# Antibody variants against a UPF0102 protein from Winkia

A histidine at the end of a helix marked the modelled binding site on UPF0102 protein HMPREF9240_00860 from Winkia. Two arginines preceded it, a glycine-proline loop followed, and nearby strands offered a hydrophobic patch. The binder was an antibody Fv.

Target sequence: MSGEIGNAGESLACKVLTDAGLVILERNWRAGHLEADIVAFDPAAGTTVICEVKTRRSRVAGAPVEAVDHKKMVHLRALASEWIRRHGPTLMRIDVVGIDCVIPPRVTYIRGVQ

Starting design: VH: QVQLQESGPGLVKPSETLSLTCTVSGFSVTSYHWHWVRQAPGKGLEWLGVIRFDGDTDYNTPFTSRLTISVDTSKNQFSLKLSSVTAADTAVYYCARSLNLFFDHWGQGTLVTVSS VL: EIVLTQSPDFQSVTPKEKVTITCRASQSKSRIAHWYQQKPDQSPKLLIKHTPILMSGIPSRFSGSGSGTDFTLTINSLEAEDAATYYCQQSTGDSFTFGQGTKLEIK

A model of the two together, with the target as the first chain:
């Protein structure tokens, strides 16, 4: 995935989140060797959100693009814990925006993956 | 619900140490991040530093050599010590709580005058 | 180190008029700003967090907006009770910075 496709995907994800009523707090937030794609706040839920952005080229079969493996979930939970350590207590949620790079792009937004 | 109350001497002599305590009601002092912010008469707000719930501290750059923020969990308090004060340290001192990097609760402030 | 510069420093305003206060960050290290109101002899009061989110109990005539390094507090129809000093604020996590303040007076 080229930097242009990744940047376009992240920008599209930010629009998806803001259209859903979230406020973008950070992009590419680093905590040690880990990085969160987007950190946002969901005012309706009173919750801070770490959003993973996943992109996939259109002709690859397999799991839905929004699927997140266990190892990545461990990393995302570690990022959430570090957010709390740095910023203080807040409700945390992990969301995923999946983007299939078809024409037109297919976007899937999953709130609260486990 | 959450209440913050500053206490300490209102008058401090030059070259001495300014010492203030913030008493926290409604929550444990070990559960949040706590700040000192000051305001010289007629001037703006100036952030001094933070103590986090794990005891980690960060201080505003001009104060790193003079400022200590600490916690007393048995009294549910956190404190400020500012050494070697001058008249420039005359200000209203506020304690405050932060969440997600904004200040949602403030004490009522206490004026500290540095004068001979 | 982020420096927040507010404009104007002072404004005398007729009731019911629209007031706009700007806050410019010296660096684009934070995407959001927070706003406080401070009336004479009172503690600061949080009005707006995370750029546009009004705190509970704050009148809807207050709004916040902005992107990049530029943020705006708007009072859409000024009331006499809005005479106060207004501060913007940002943080990087390690440090916290206030703008120099904007004092509003009522004509």

All structures and outcomes came from computation, and none was measured experimentally. Binder residues are labelled HC (heavy chain) or LC (light chain), and unlabelled residues belong to the target. Numbering is sequential along each chain. Each step was made on the best design so far and compared with it.

1. Aspartate in place of LC Gly93 was predicted to be highly advantageous and was kept. Glycine had only grazed Arg86, whereas aspartate lay against Arg86 and Trp29, hydrogen-bonding to Trp29 and, through its backbone, to Arg86. HC His33 and HC Arg52 also gained contacts with Arg86. A carboxylate probably suited this spot between an indole donor and a positive charge.

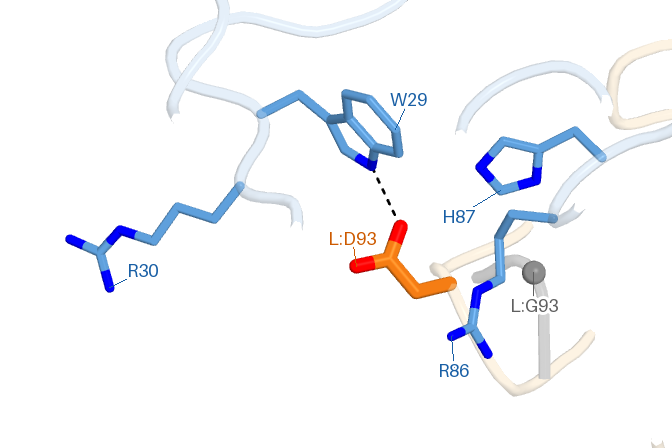
Aspartate (orange) in place of LC Gly93 (gray), with target Trp29, Arg30, Arg86 and His87 in blue. Here and below, any dashes link polar atoms that lie close in one sampled model; the description keeps to bonds found in a majority of the models.

2. Tryptophan in place of HC Phe53 was predicted to destabilize the complex greatly. Phenylalanine had rested against Ile84, Arg85 and Pro89, but tryptophan lost Pro89 and only skimmed the others. The larger ring apparently fitted this surface poorly, and phenylalanine stayed.

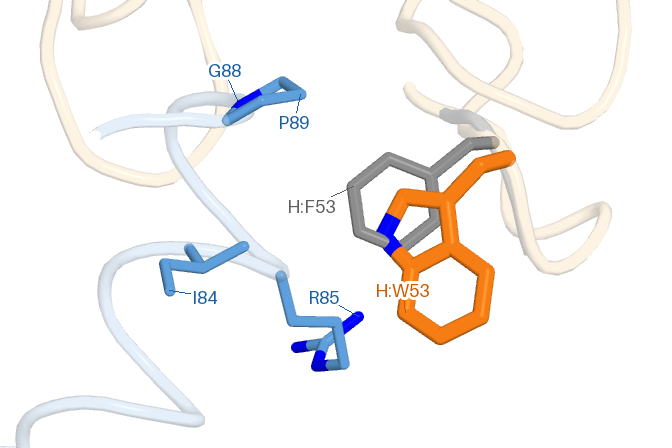
Tryptophan in place of HC Phe53, near target Ile84, Arg85, Gly88 and Pro89.

3. Leucine in place of LC His50 was computed to be very unfavorable and was dropped. Both residues contacted Leu25 and Phe41, so the local contacts did not explain the result. The cost may have been indirect, since HC Leu101 lost contact with Leu25 and Trp83, and HC Asn100 with Thr90.

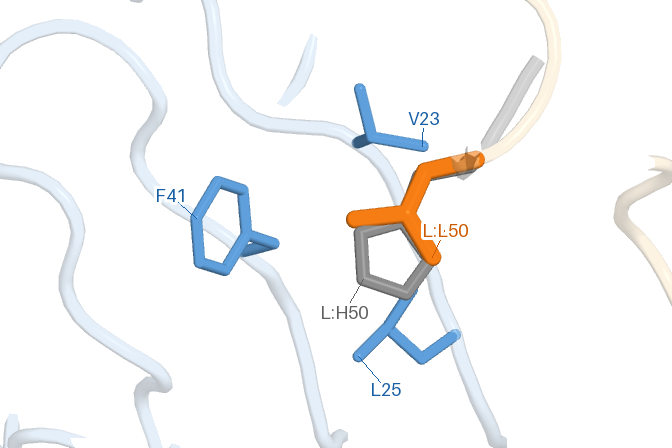
Leucine in place of LC His50, near target Val23, Leu25 and Phe41.

4. Tyrosine in place of HC Ser98 was predicted to stabilize the complex and was carried forward. Serine had made no lasting target contact, while tyrosine reached His87, leaning on it and forming a hydrogen bond. HC Leu99 also met Pro89. These gains seemed to outweigh losses that included a salt bridge between LC Lys29 and Glu26.

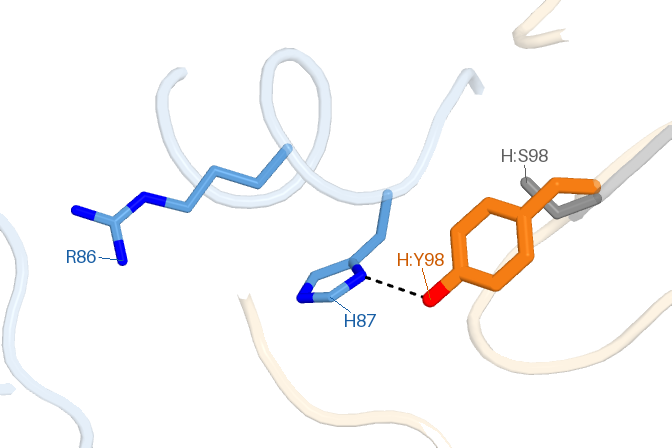
Tyrosine in place of HC Ser98, beside target Arg86 and His87.

5. Aspartate in place of LC Lys49, a framework residue, was predicted to be severely damaging and was rejected. Lysine had merely brushed Phe41, and aspartate made no steady contact. However, HC Asn100 lost its hydrogen bonds to Thr48, Trp83 and His87, bonding to Thr90 instead. The charge reversal may have disturbed the third HC binding loop, CDR-H3.

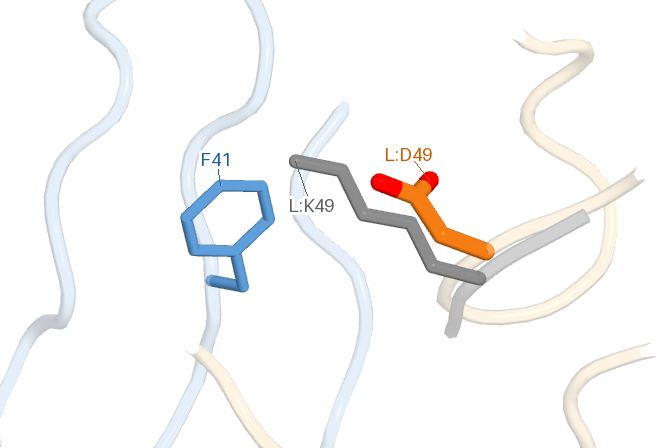
Aspartate in place of LC Lys49, with target Phe41.

6. Valine in place of HC Asn100 was computed to be unfavorable, so asparagine remained. Valine preserved the backbone hydrogen bond with His87 and the contact with Thr90, but its nonpolar side chain could not hydrogen-bond to Thr48 or Trp83. That loss was the likely cost.

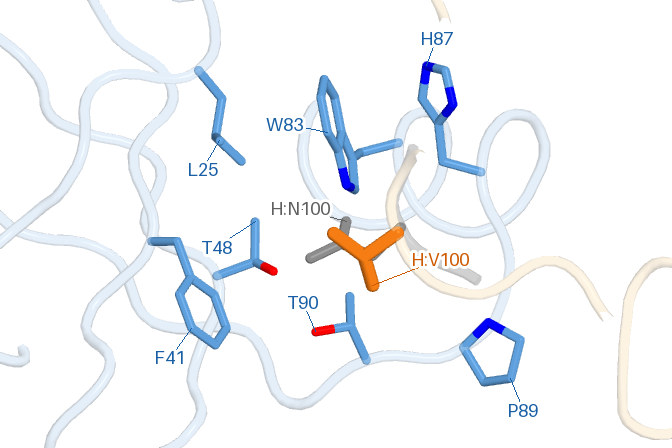
Valine in place of HC Asn100, among target residues including Thr48, Trp83, His87 and Thr90.

7. Glycine in place of HC Asp56 was predicted to be tolerated, without benefit, and was not kept. A salt bridge to Arg85 disappeared. It may have been dispensable because HC Asp54 also paired with that arginine.

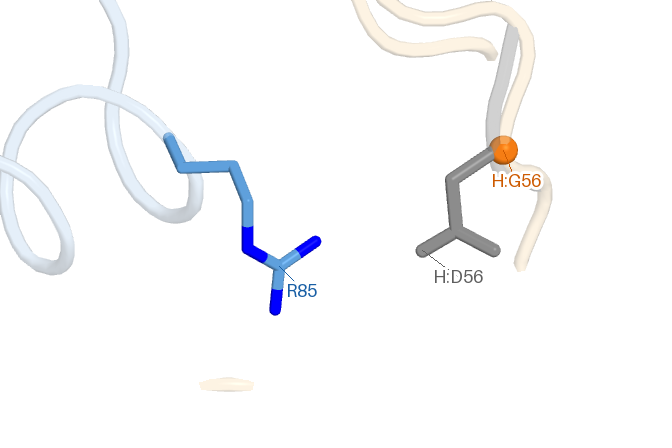
Glycine in place of HC Asp56, with target Arg85.

8. Leucine in place of HC Tyr98 was predicted to destabilize the complex and was set aside. Leucine still touched His87 but lacked the hydrogen bond. Elsewhere, contacts with Arg85 grew while others with His87, Leu25 and Trp29 lapsed. This step alone could not separate the value of tyrosine's ring from that of its hydroxyl.

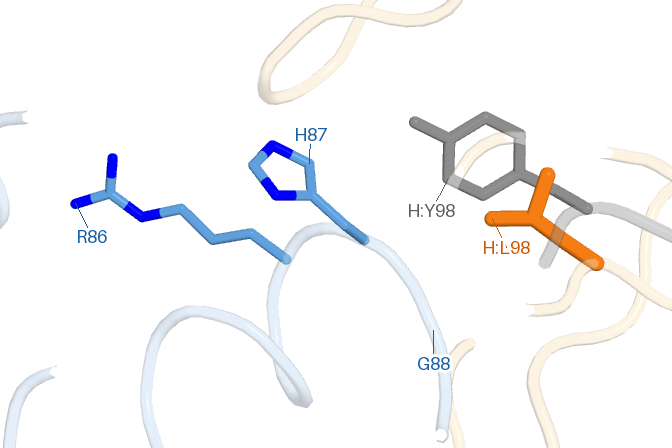
Leucine in place of HC Tyr98, beside target Arg86, His87 and Gly88.

9. Serine in place of LC Thr92 was computed to be neutral, and threonine stayed. Either residue made only glancing contact with His87, so the methyl group that distinguishes them probably contributed little.

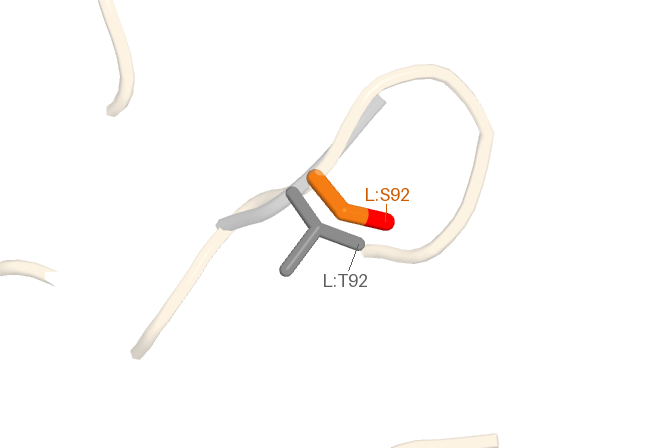
Serine in place of LC Thr92, with no target residue close enough to be drawn.

10. Phenylalanine in place of HC Tyr98 was predicted to be tolerated, though it did not displace tyrosine. The ring stayed against His87 without the hydrogen bond. Since leucine had also lacked that bond and had fared worse, the flat aromatic ring appeared to matter more than the hydroxyl.

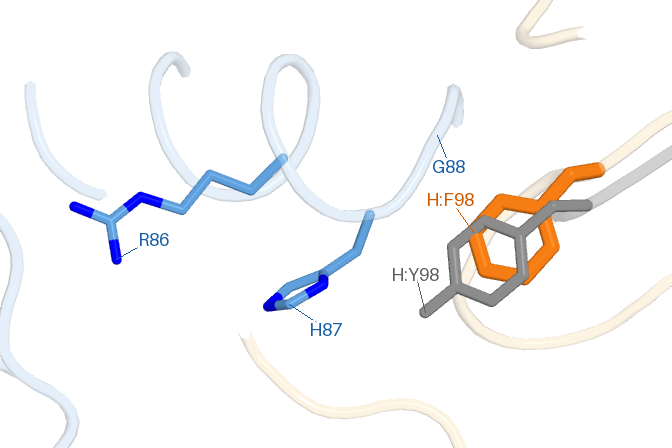
Phenylalanine in place of HC Tyr98, beside target Arg86, His87 and Gly88.

11. With phenylalanine in place of LC Lys29, predicted stability was essentially unchanged, and lysine was retained. In the best design so far, lysine scarcely reached Glu26, and phenylalanine came no nearer to a firm contact. There was apparently little to lose at this edge of the interface.

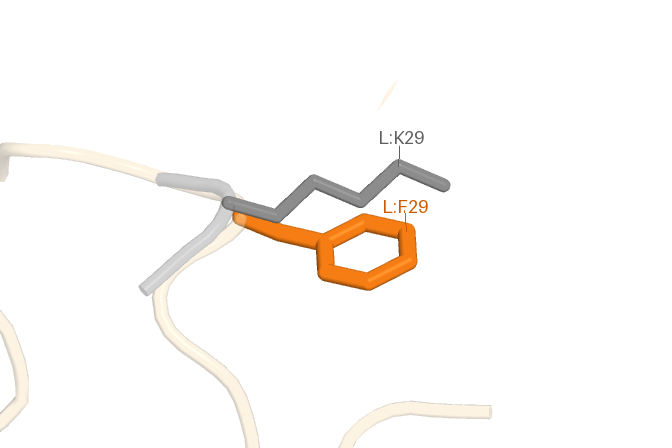
Phenylalanine in place of LC Lys29, with no target residue near enough to show.

12. Valine in place of LC Ile32 was computed to be favorable and was adopted. The shorter side chain kept the contact with Leu25. Nearby, LC Lys29 regained its salt bridge with Glu26, and LC Arg31 exchanged contact with Arg27 for Ile24. Removing a little bulk may have let the loop settle better along the target strand.

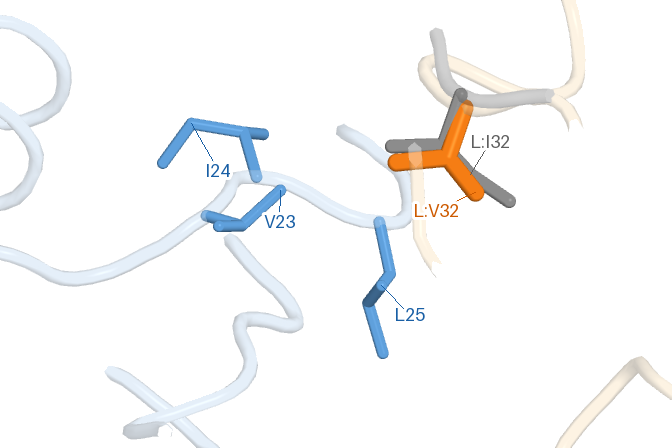
Valine in place of LC Ile32, near target Val23, Ile24 and Leu25.

13. Glutamine in place of HC Asn100 was predicted to make little difference and was not taken forward. The longer amide lost the hydrogen bond to Thr48, kept those to Trp83 and the His87 backbone, and added bonds to the backbone of His87 and Gly88. Taken with the valine result, this suggested a need for a hydrogen-bonding side chain, with some freedom in its partners.

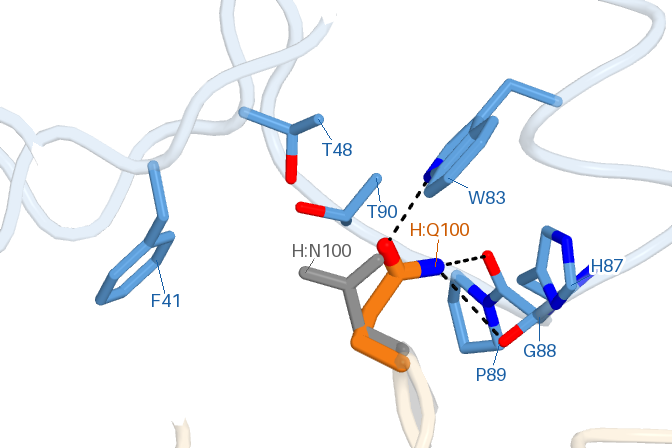
Glutamine in place of HC Asn100, among target residues including Thr48, Trp83, His87, Gly88 and Thr90.

14. Threonine in place of HC Tyr98 was predicted to be damaging, and tyrosine stayed. The contact and hydrogen bond with His87 both vanished. Like the original serine, threonine was presumably too short to span the gap.

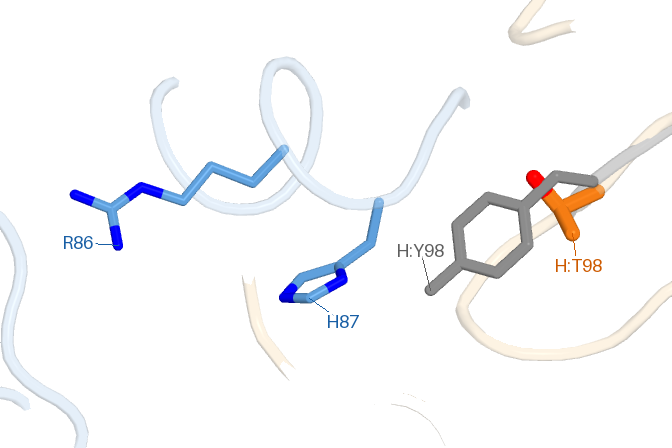
Threonine in place of HC Tyr98, with target Arg86 and His87.

15. Valine in place of HC Tyr32 was computed to be neutral and was not retained. Valine met Pro89 as tyrosine had, suggesting that a small hydrophobic group sufficed. The salt bridge between LC Lys29 and Glu26 was lost without evident cost, which argued against it as the main source of the gain in step 12.

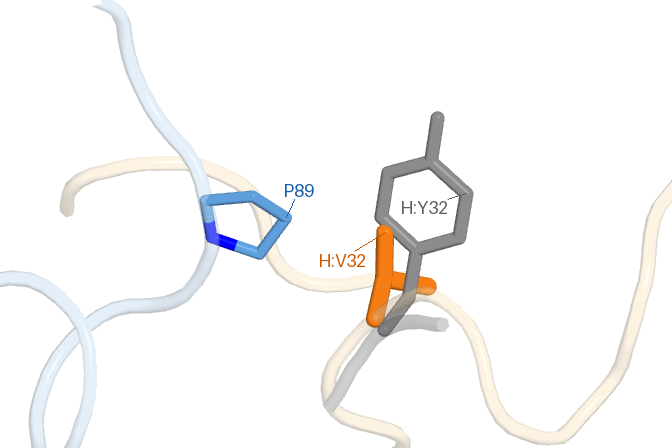
Valine in place of HC Tyr32, with target Pro89.

16. Glutamine in place of LC Arg31 was predicted to be tolerated, leaving the best design so far unchanged. Glutamine maintained the contacts with Ile24, Leu25 and Glu26 and also touched Arg27. The backbone-to-backbone hydrogen bond with Leu25 survived, which may explain why the side chain's charge mattered little.

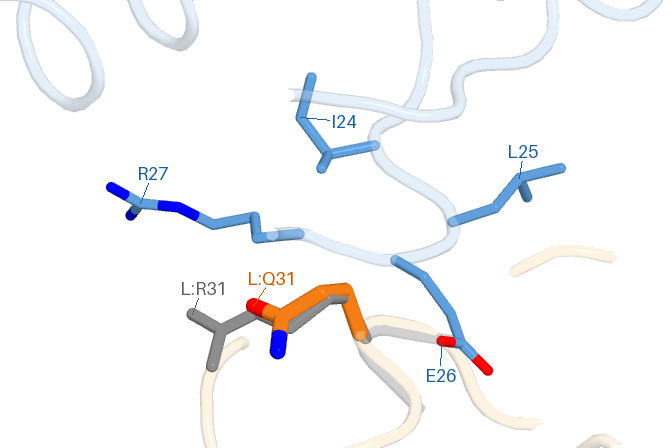
Glutamine in place of LC Arg31, alongside target Ile24, Leu25, Glu26 and Arg27.

The best design overall combined aspartate in place of LC Gly93, tyrosine in place of HC Ser98 and valine in place of LC Ile32. It was computed to be far more favorable than the start.

Final design: VH: QVQLQESGPGLVKPSETLSLTCTVSGFSVTSYHWHWVRQAPGKGLEWLGVIRFDGDTDYNTPFTSRLTISVDTSKNQFSLKLSSVTAADTAVYYCARYLNLFFDHWGQGTLVTVSS VL: EIVLTQSPDFQSVTPKEKVTITCRASQSKSRVAHWYQQKPDQSPKLLIKHTPILMSGIPSRFSGSGSGTDFTLTINSLEAEDAATYYCQQSTDDSFTFGQGTKLEIK

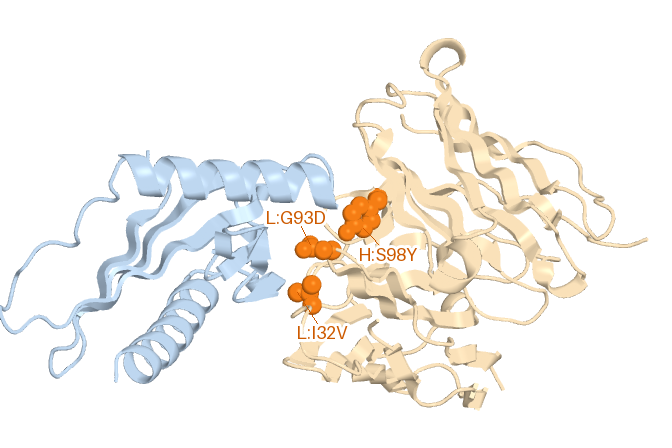
The final complex, with the target pale blue, the binder pale orange and side chains that differ from the start as orange spheres.

The predictions favored a binder that surrounded the helix end at Arg86 and His87. That meant aspartate at LC 93 against Trp29 and Arg86, tyrosine or phenalanine-sized aromatic bulk at HC 98 against His87, an amide at HC 100 bonding to Trp83, and phenylalanine at HC 53 beside Ile84 and Pro89. On the strand patch around Leu25 and Phe41, they favored compact valine at LC 32 and histidine at LC 50, with lysine retained at LC 49.

The predictions weighed most heavily against tryptophan at HC 53, leucine at LC 50 and aspartate at LC 49, and also against short or aliphatic residues at HC 98 and nonpolar valine at HC 100. HC 32, HC 56, LC 29, LC 31 and LC 92 each accepted the substitution tried, making them the likeliest places to allow variation.